User: The target is flavodoxin: MSDKKILIAYYSHSGNTKAAAEKIKSLTGGDLLELKPVNDYPQDYNTVVNQAKLEKQNDVRPELVNVGNTAEYDVVFIGTPVWWYTMASPVKTFLSANNFEGKIVAPFCTHGGGGASSTYTDIKNLAQGAEVKEGYTSYENSANIEEIGKWINSLNL

The starting binder is: NKIRKLFKSDEAYKKYIKKKLKEARKELPKIRKIAGGNQKLYEKLMEKMLEKFGEDKEFQKLFGIPN

Computed backbone of the complex, before any changes:
């Protein structure tokens, strides 16, 4: 690994994206930042499904407990579940609250069967000025250390 | 879950959903090809394909709503 300073920012609802982020940390030594909405999503699954859809439709950017600060980092990993074909709304808050000019962005996502969809394109559009690398996509909890290691090596950080 | 009510047991329902999910997954590459990179068209085709199962958790995972 290079001597670059690495931030690993992620939102996780059911733990799948968190598990992937922890594996990235074990391989890179980067600083973990869990993106936590000030107001948690409901426990009821159907309520979350409907709330996430409305948040996407209205470009809602929920307030986070800690929006982080990318200023001292060279590489920012950005992790999200795929919600309604794109990133979860808390990740939009993180992207809008920070400056990515001149940074490397390495996105990753977890999904329930539909793949990444527009997630990486939308992250690239919000990470203005960054060099956005190819993302790592995994089904549910299937992210594993070997695949992540190969992906990170391919990024030539 | 309105579709669940059509079945006498959770086992019968889960078997039906598993079969339908397998069918839907086979259609994903075809839908991506038809959409040709047009994201809005892709989303419309996905929703049309999955519309009758919208309340089932396993089907909603195809829209990217995780557990």
């Amino acid at each position: 690994m290079s001597d670059k300073k690495i931030l690993i920012a992620y939102y996780s609802h059911s733990g799948n994206t968190k598990a992937a982020a922890e594996k990235i940390k074990s391989l890179t030594g980067g600083d973990l930042l869990e993106l936590k909405p000030v107001n948690d999503y409901p426990q009821d699954y159907n309520t979350v499904v409907n709330q996430a859809k409305l948040e996407k439709q209205n470009d809602v950017r929920p307030e986070l407990v800690n929006v982080g600060n990318t200023a001292e980092y060279d590489v920012v990993f950005i992790g999200t579940p795929v919600w309604w074909y794109t990133m979860a709304s808390p990740v939009k808050t993180f992207l809008s609250a920070n400056n990515f000019e001149g940074k490397i962005v390495a996105p990753f996502c977890t999904h329930g069967g539909g793949g990444a969809s527009s997630t990486y394109t939308d992250i690239k559009n919000l990470a203005q000025g960054a060099e956005v690398k190819e993302g790592y996509t995994s089904y549910e909890n299937s992210a594993n250390i070997e695949e992540i290691g190969k992906w990170i090596n391919s990024l030539n950080l | 879950n309105k579709i669940r009510k059509l079945f006498k047991s959770d086992e019968a329902y889960k078997k039906y959903i598993k079969k339908k999910l397998k069918e839907a997954r086979k259609e994903l590459p075809k839908i991506r090809k038809i959409a040709g990179g047009n994201q809005k068209l892709y989303e419309k085709l996905m929703e049309k394909m999955l519309e009758k199962f919208g309340e089932d958790k396993e089907f909603q995972k195809l829209f990217g709503i995780p557990n």

Model: All structures and changes in binding described here are predictions, not measurements.

User: How does the binder fare with Q39Y and N67F?

Model: It ranks lower, so the start remains the incumbent. Polar amides become aromatic rings in helix 2 and at the C-terminus. Neither design has a reliable pose, so contacts cannot explain the drop.

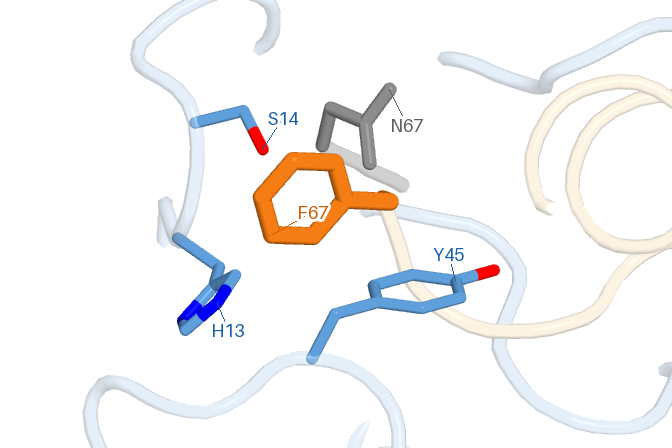
Binder N67F near target H13, S14 and Y45, with the old side chain gray, the new one orange and target residues blue. Only one of the repeated predictions is pictured each time, with dashes for its possible hydrogen bonds; the text goes by what most predictions agree on, which may be fewer bonds.

User: What about E43A with E55K?

Model: This variant also ranks below the start and is set aside. It removes a negative charge from helix 2 and reverses another in a loop, but the binder's placement stays too uncertain to interpret.

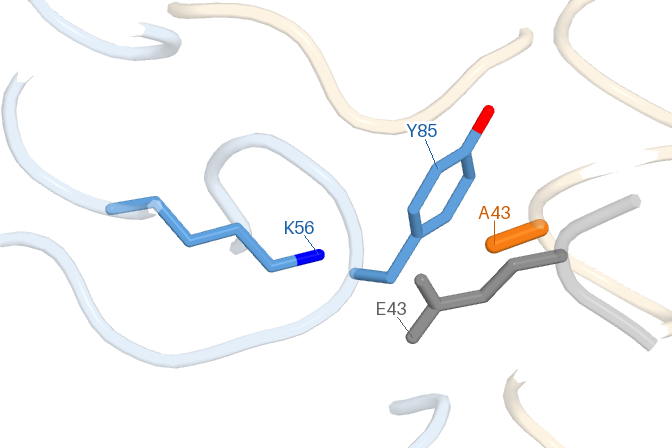
Binder E43A beside target K56 and Y85.

User: And K57E, P66L and N67D?

Model: That ranks far higher and becomes the incumbent. The binder now has a defined pose. Its E57, in helix 3, rests against target Y45. In the tail, L66 packs among target Y45, V48, V49 and W83, and its backbone hydrogen-bonds to Y45. Binder D67 hydrogen-bonds to target N16 and T110, lies against P81, T110 and H111, and bonds through its backbone to V82 and W83.

Leucine plausibly suits this hydrophobic patch while freeing the backbone from proline's constraint, and aspartate offers good acceptors to the polar groups nearby. This variant alone cannot divide the credit.

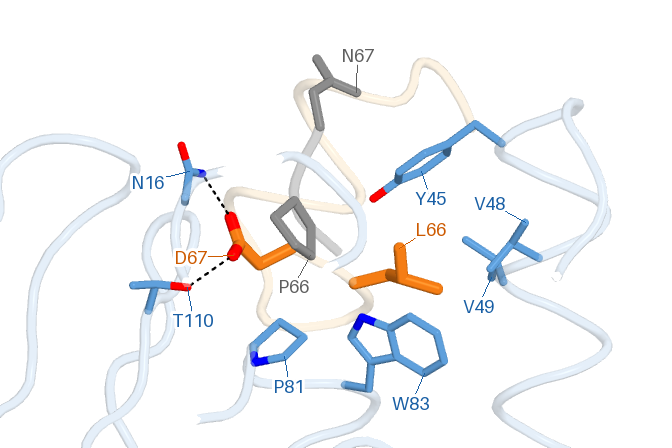
Binder N67D and P66L, with the old binder overlaid on the new pose, among target N16, Y45, V48, V49, P81, W83 and T110.

User: What happens with K14Q, Q60E and L62N?

Model: The design ranks far lower, and the incumbent stays. Binder K14 has no consistent target contact, but Q60 lies against target Y45 and V49 and hydrogen-bonds to N46, while binder L62 shares a backbone bond with target G114. The variant has no dependable pose. Added charge and polarity in helix 3 may unsettle this region.

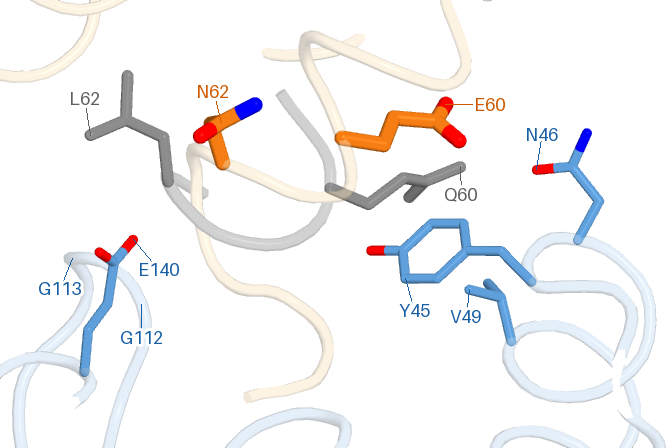
Binder Q60E and L62N near target Y45, N46, V49, G112, G113 and E140.

User: How do K61L and L66Y do?

Model: They rank far lower and are dropped. In the incumbent, binder K61 and L66 both touch target Y45, whereas the variant finds no clear placement. Tyrosine may be too bulky or polar for leucine's hydrophobic site, though losing the lysine could also matter.

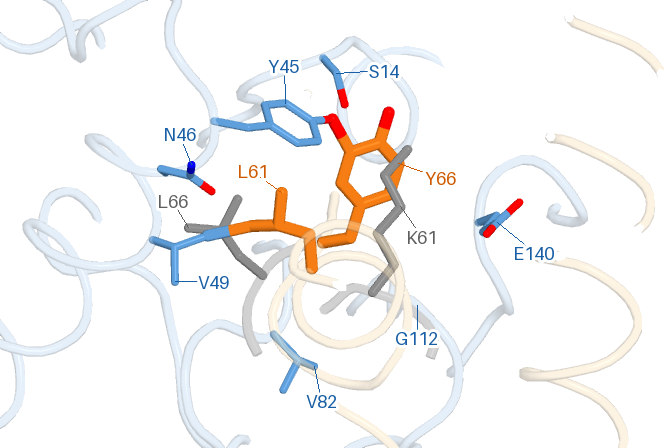
Binder L66Y and K61L with target residues including Y45, N46, V49 and V82.

User: What about Q60I and K61Y?

Model: This pair falls far below the incumbent, which stays. Both original binder residues lean on target Y45, and isoleucine cannot reproduce glutamine's side-chain hydrogen bonding. The pose becomes uncertain, suggesting that simply surrounding target Y45 with more hydrophobic groups is not enough.

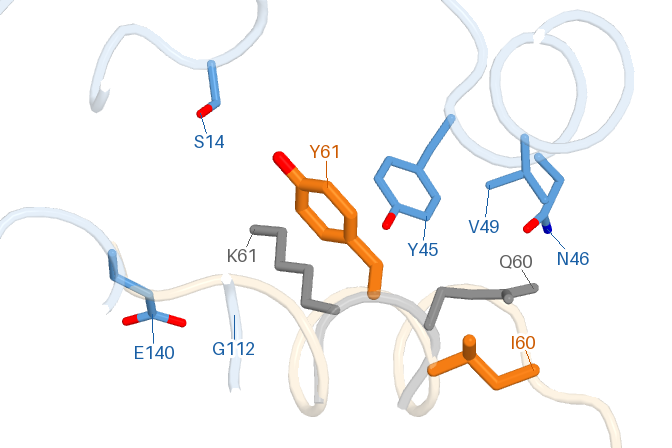
Binder K61Y and Q60I, overlaid on the earlier pose, near target residues including Y45, N46 and V49.

User: And L66P with D67N?

Model: It ranks far lower, so binder L66 and D67 stay. Restoring the starting tail leaves only K57E, and the defined pose disappears, along with any assurance of contacts around target W83 and T110. K57E is therefore insufficient alone, and at least one tail substitution matters.

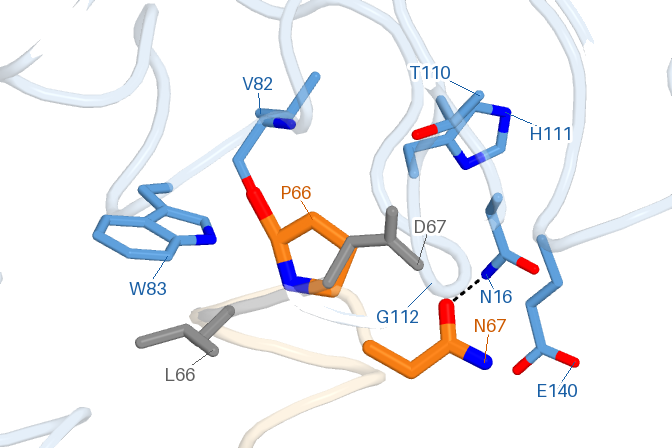
Binder D67N and L66P near target residues including N16, V82, W83, T110 and H111.

User: What do K44E and E51K do?

Model: The variant ranks higher and is the new incumbent. Neither helix 2 position contacts the target consistently, before or after. Elsewhere, binder E58 no longer sits close to target E140. Rearranging the charges may indirectly ease that repulsion, but no direct contact explains the gain.

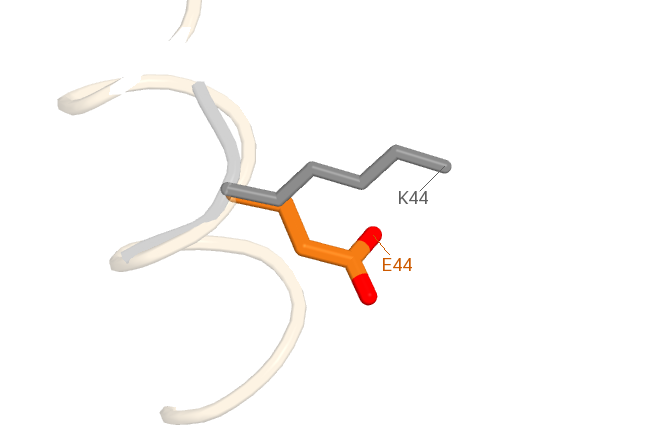
Binder K44E, with no target residue close enough to draw.

User: How about L62P and L66M?

Model: They rank far lower and are not kept. Binder L62's backbone bond to target G114 and binder L66's hydrophobic packing give way to an unresolved pose. Proline lacks a backbone NH and may distort helix 3, while flexible methionine may fit less snugly than leucine.

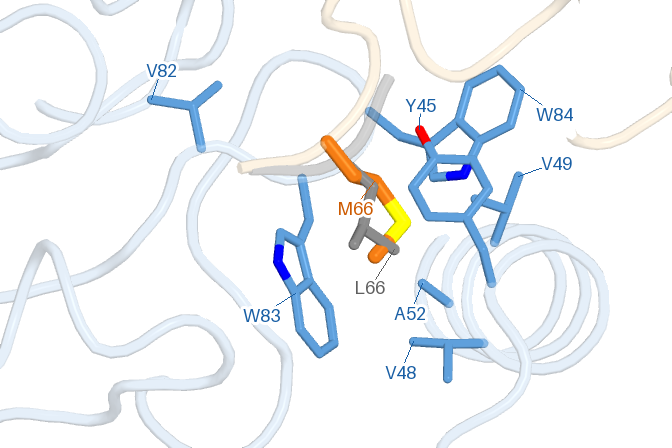
Binder L66M among target Y45, V48, V49, A52, V82, W83 and W84.

User: What about Q39Y, Y42W and I65L?

Model: The ranking is lower, so the incumbent holds. Binder Y39 keeps glutamine's contact with target S117, adds S118 and hydrogen-bonds to T121. Binder W42 touches target G114 and bonds to S117, but gives up tyrosine's packing against target Y85 and its bond to the G114 backbone. Binder L65 retains isoleucine's contacts with target V49, W84 and Y85.

Elsewhere, binder G64 gains a backbone bond to target W84, and binder Q60 leaves target V49. The lost Y42 interactions may outweigh the additions, though nothing isolates them.

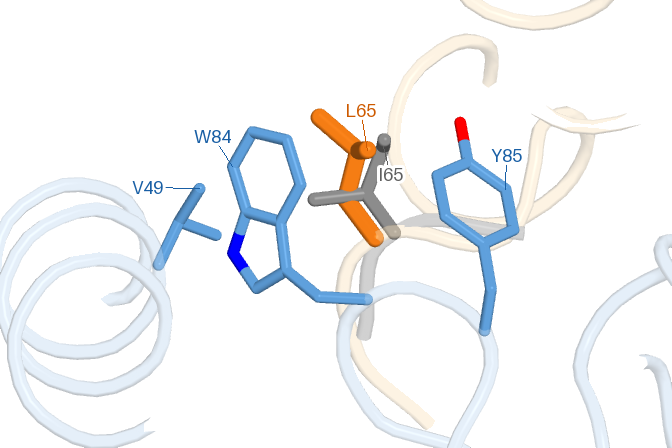
Binder I65L against target V49, W84 and Y85.

User: And L62H with L66M?

Model: This ranks far lower, leaving the incumbent in place. The leucines' contacts with target G114 and the patch around W83 can no longer be assigned, because the pose is unreliable. Both variants carrying L66M fare poorly, but each also changes binder position 62, so methionine cannot take sole blame.

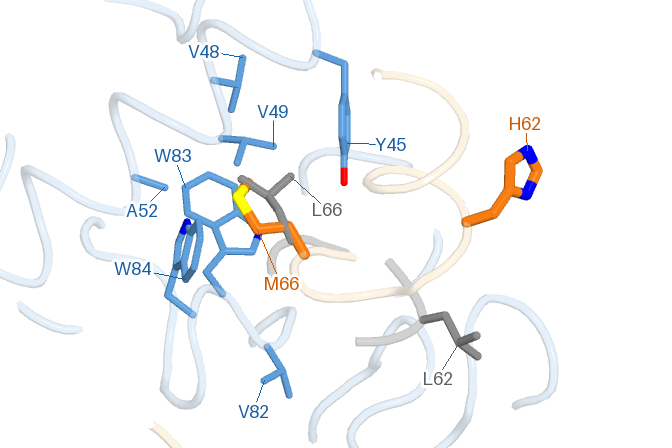
Binder L66M and L62H with target residues including Y45, V48, V49, W83 and W84.

User: What comes of R32Y, K61L and L62Y?

Model: The result ranks far lower and is discarded. In the incumbent, binder R32 and L62 both hydrogen-bond to the backbone of target G114, and binder K61 touches target Y45. The variant has no settled pose. Aromatic rings may crowd the target's glycine-rich loop, which slender arginine reaches easily.

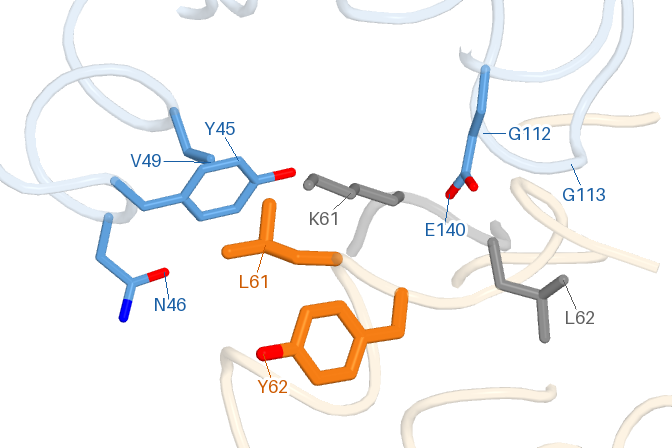
Binder K61L and L62Y, overlaid on the earlier pose, near target Y45, N46, V49, G112, G113 and E140.

User: How do I65V, L66I and D67N compare?

Model: They rank far lower, so the incumbent keeps its tail. The pose survives, but the shorter binder V65 loses target Y85, and binder I66 keeps its packing without the backbone bond to target Y45. Binder N67 retains aspartate's hydrogen bonds and adds one to target H111, but loses P81.

Elsewhere, binder L50 gains contact with target W84, while bonds from binder Q60 to target N46 and binder F63 to target Y85 vanish. The tail seems sensitive to exact shape and perhaps charge, even when substitutions are conservative.

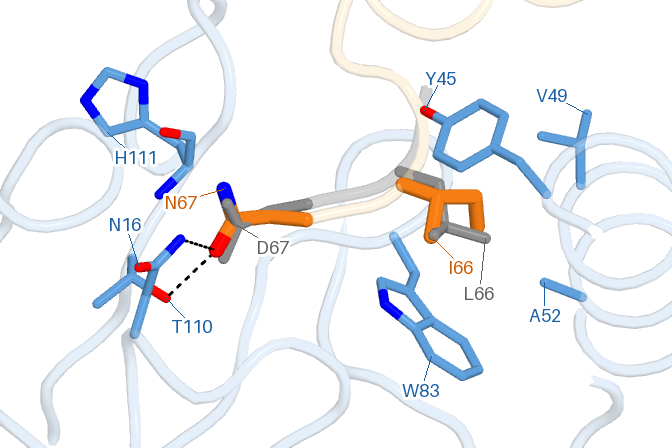
Binder D67N and L66I among target N16, Y45, V49, A52, W83, T110 and H111.

User: What about E55D and Q60H?

Model: That variant ranks lower and is not carried forward. Binder position 55 only grazes target N46 with either acid. Binder H60 still lies against target Y45 and V49 but lacks glutamine's hydrogen bond to N46. Losing that bond with nothing in return may explain the decline.

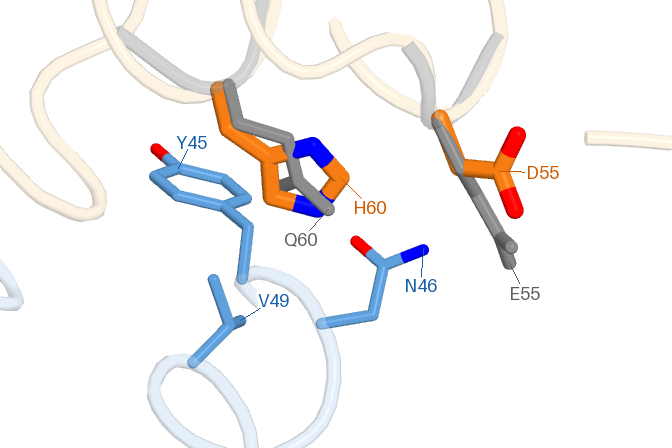
Binder Q60H and E55D beside target Y45, N46 and V49.

User: And L28S, R32N and M46F?

Model: These rank far lower, and the incumbent stands. Beforehand, binder L28 brushes target G113, binder R32 bonds to target G114, and binder M46 rests on target Y85. Afterward, the placement is uncertain. The shorter residues may fail to reach the target loop, and rigid phenylalanine may disturb the packing.

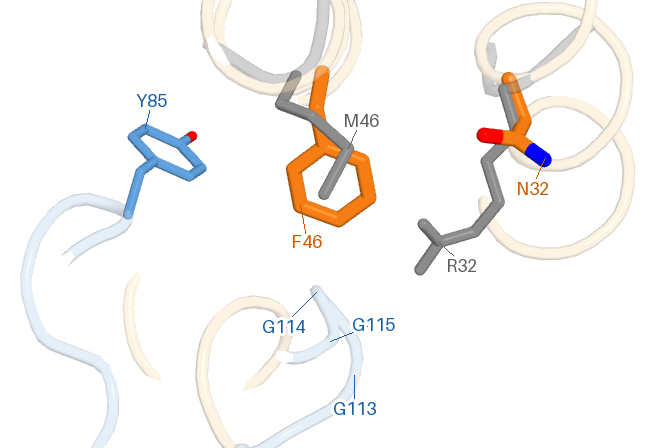
Binder R32N and M46F, overlaid on the earlier pose, near target Y85, G113, G114 and G115.

User: What happens with Y42R and D67H?

Model: The pair ranks far lower and is dropped. Binder Y42 ordinarily bridges target Y85 and G114, while binder D67 bonds to target N16 and T110. No trustworthy pose remains. Histidine is larger than aspartate and lacks its negative charge, and arginine lacks tyrosine's ring, so either could be responsible.

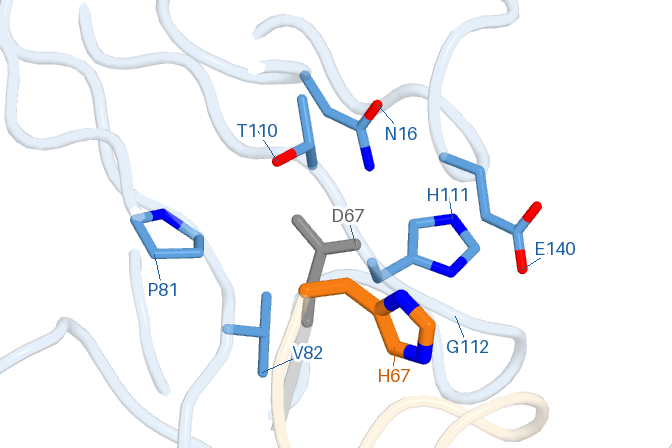
Binder D67H among target residues including N16, P81, V82, T110 and H111.

User: How about L50A and L62A?

Model: This variant ranks higher and takes over as incumbent. Binder position 50 has no lasting target contact either way. Binder A62 loses leucine's backbone bond to target G114 and only skims G112, G113 and G114.

Elsewhere, binder E47 gains a salt bridge to target K53 and packing against W84, and the backbone of binder E55 bonds to target N46. Binder Q60 loses its bond to target N46 and its contact with V49. Small, helix-friendly alanines may let the helices settle differently, although neither substitution is tested alone.

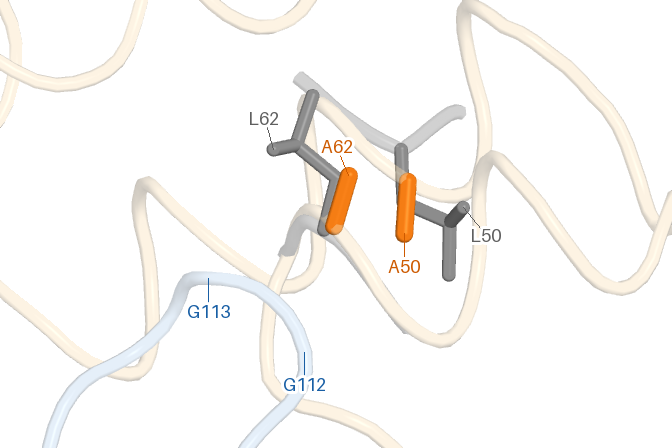
Binder L62A and L50A with target G112 and G113.

User: Which design is best overall?

Model: The one carrying K44E, L50A, E51K, K57E, L62A, P66L and N67D, which ranks far higher than the start and has a confidently predicted interface: NKIRKLFKSDEAYKKYIKKKLKEARKELPKIRKIAGGNQKLYEELMEKMAKKFGEDEEFQKAFGILD

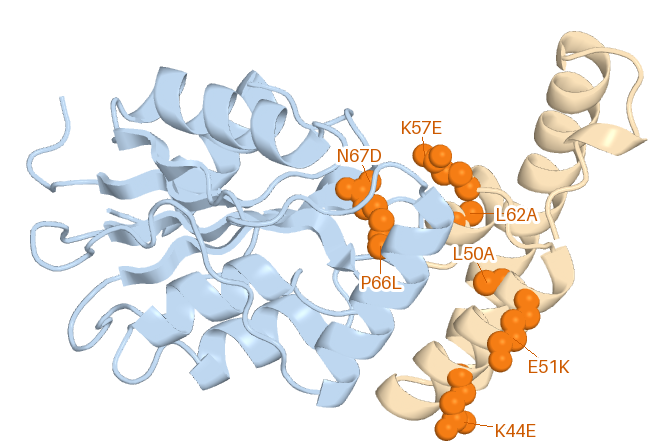
The final complex, with the target pale blue, the binder pale orange and side chains that differ from the start as orange spheres.

User: What does this target want from a binder?

Model: Above all, the predictions favor a closely fitted tail. Binder I65 and L66 supply branched hydrophobic side chains for the patch formed by target Y45, V48, V49, W83, W84 and Y85. Binder D67 offers a small acidic group to target N16 and T110, while the tail's backbone pairs with target V82 and W84.

Around that anchor, the favored design reaches the backbone of target G114 with hydrogen-bond donors, binder R32 and Y42. Long side chains at binder E57, Q60 and K61 cover target Y45, binder E43 and M46 meet target Y85, and acidic binder E47 pairs with target K53. Alanines at binder 50 and 62 are favored together, as are E44 and K51.

The predictions disfavor combinations that reshape the tail, replace binder R32, Y42, Q60 or K61, or put proline, asparagine or an aromatic residue at binder 62. Because the substitutions come in groups, these warnings apply most firmly to the combinations themselves.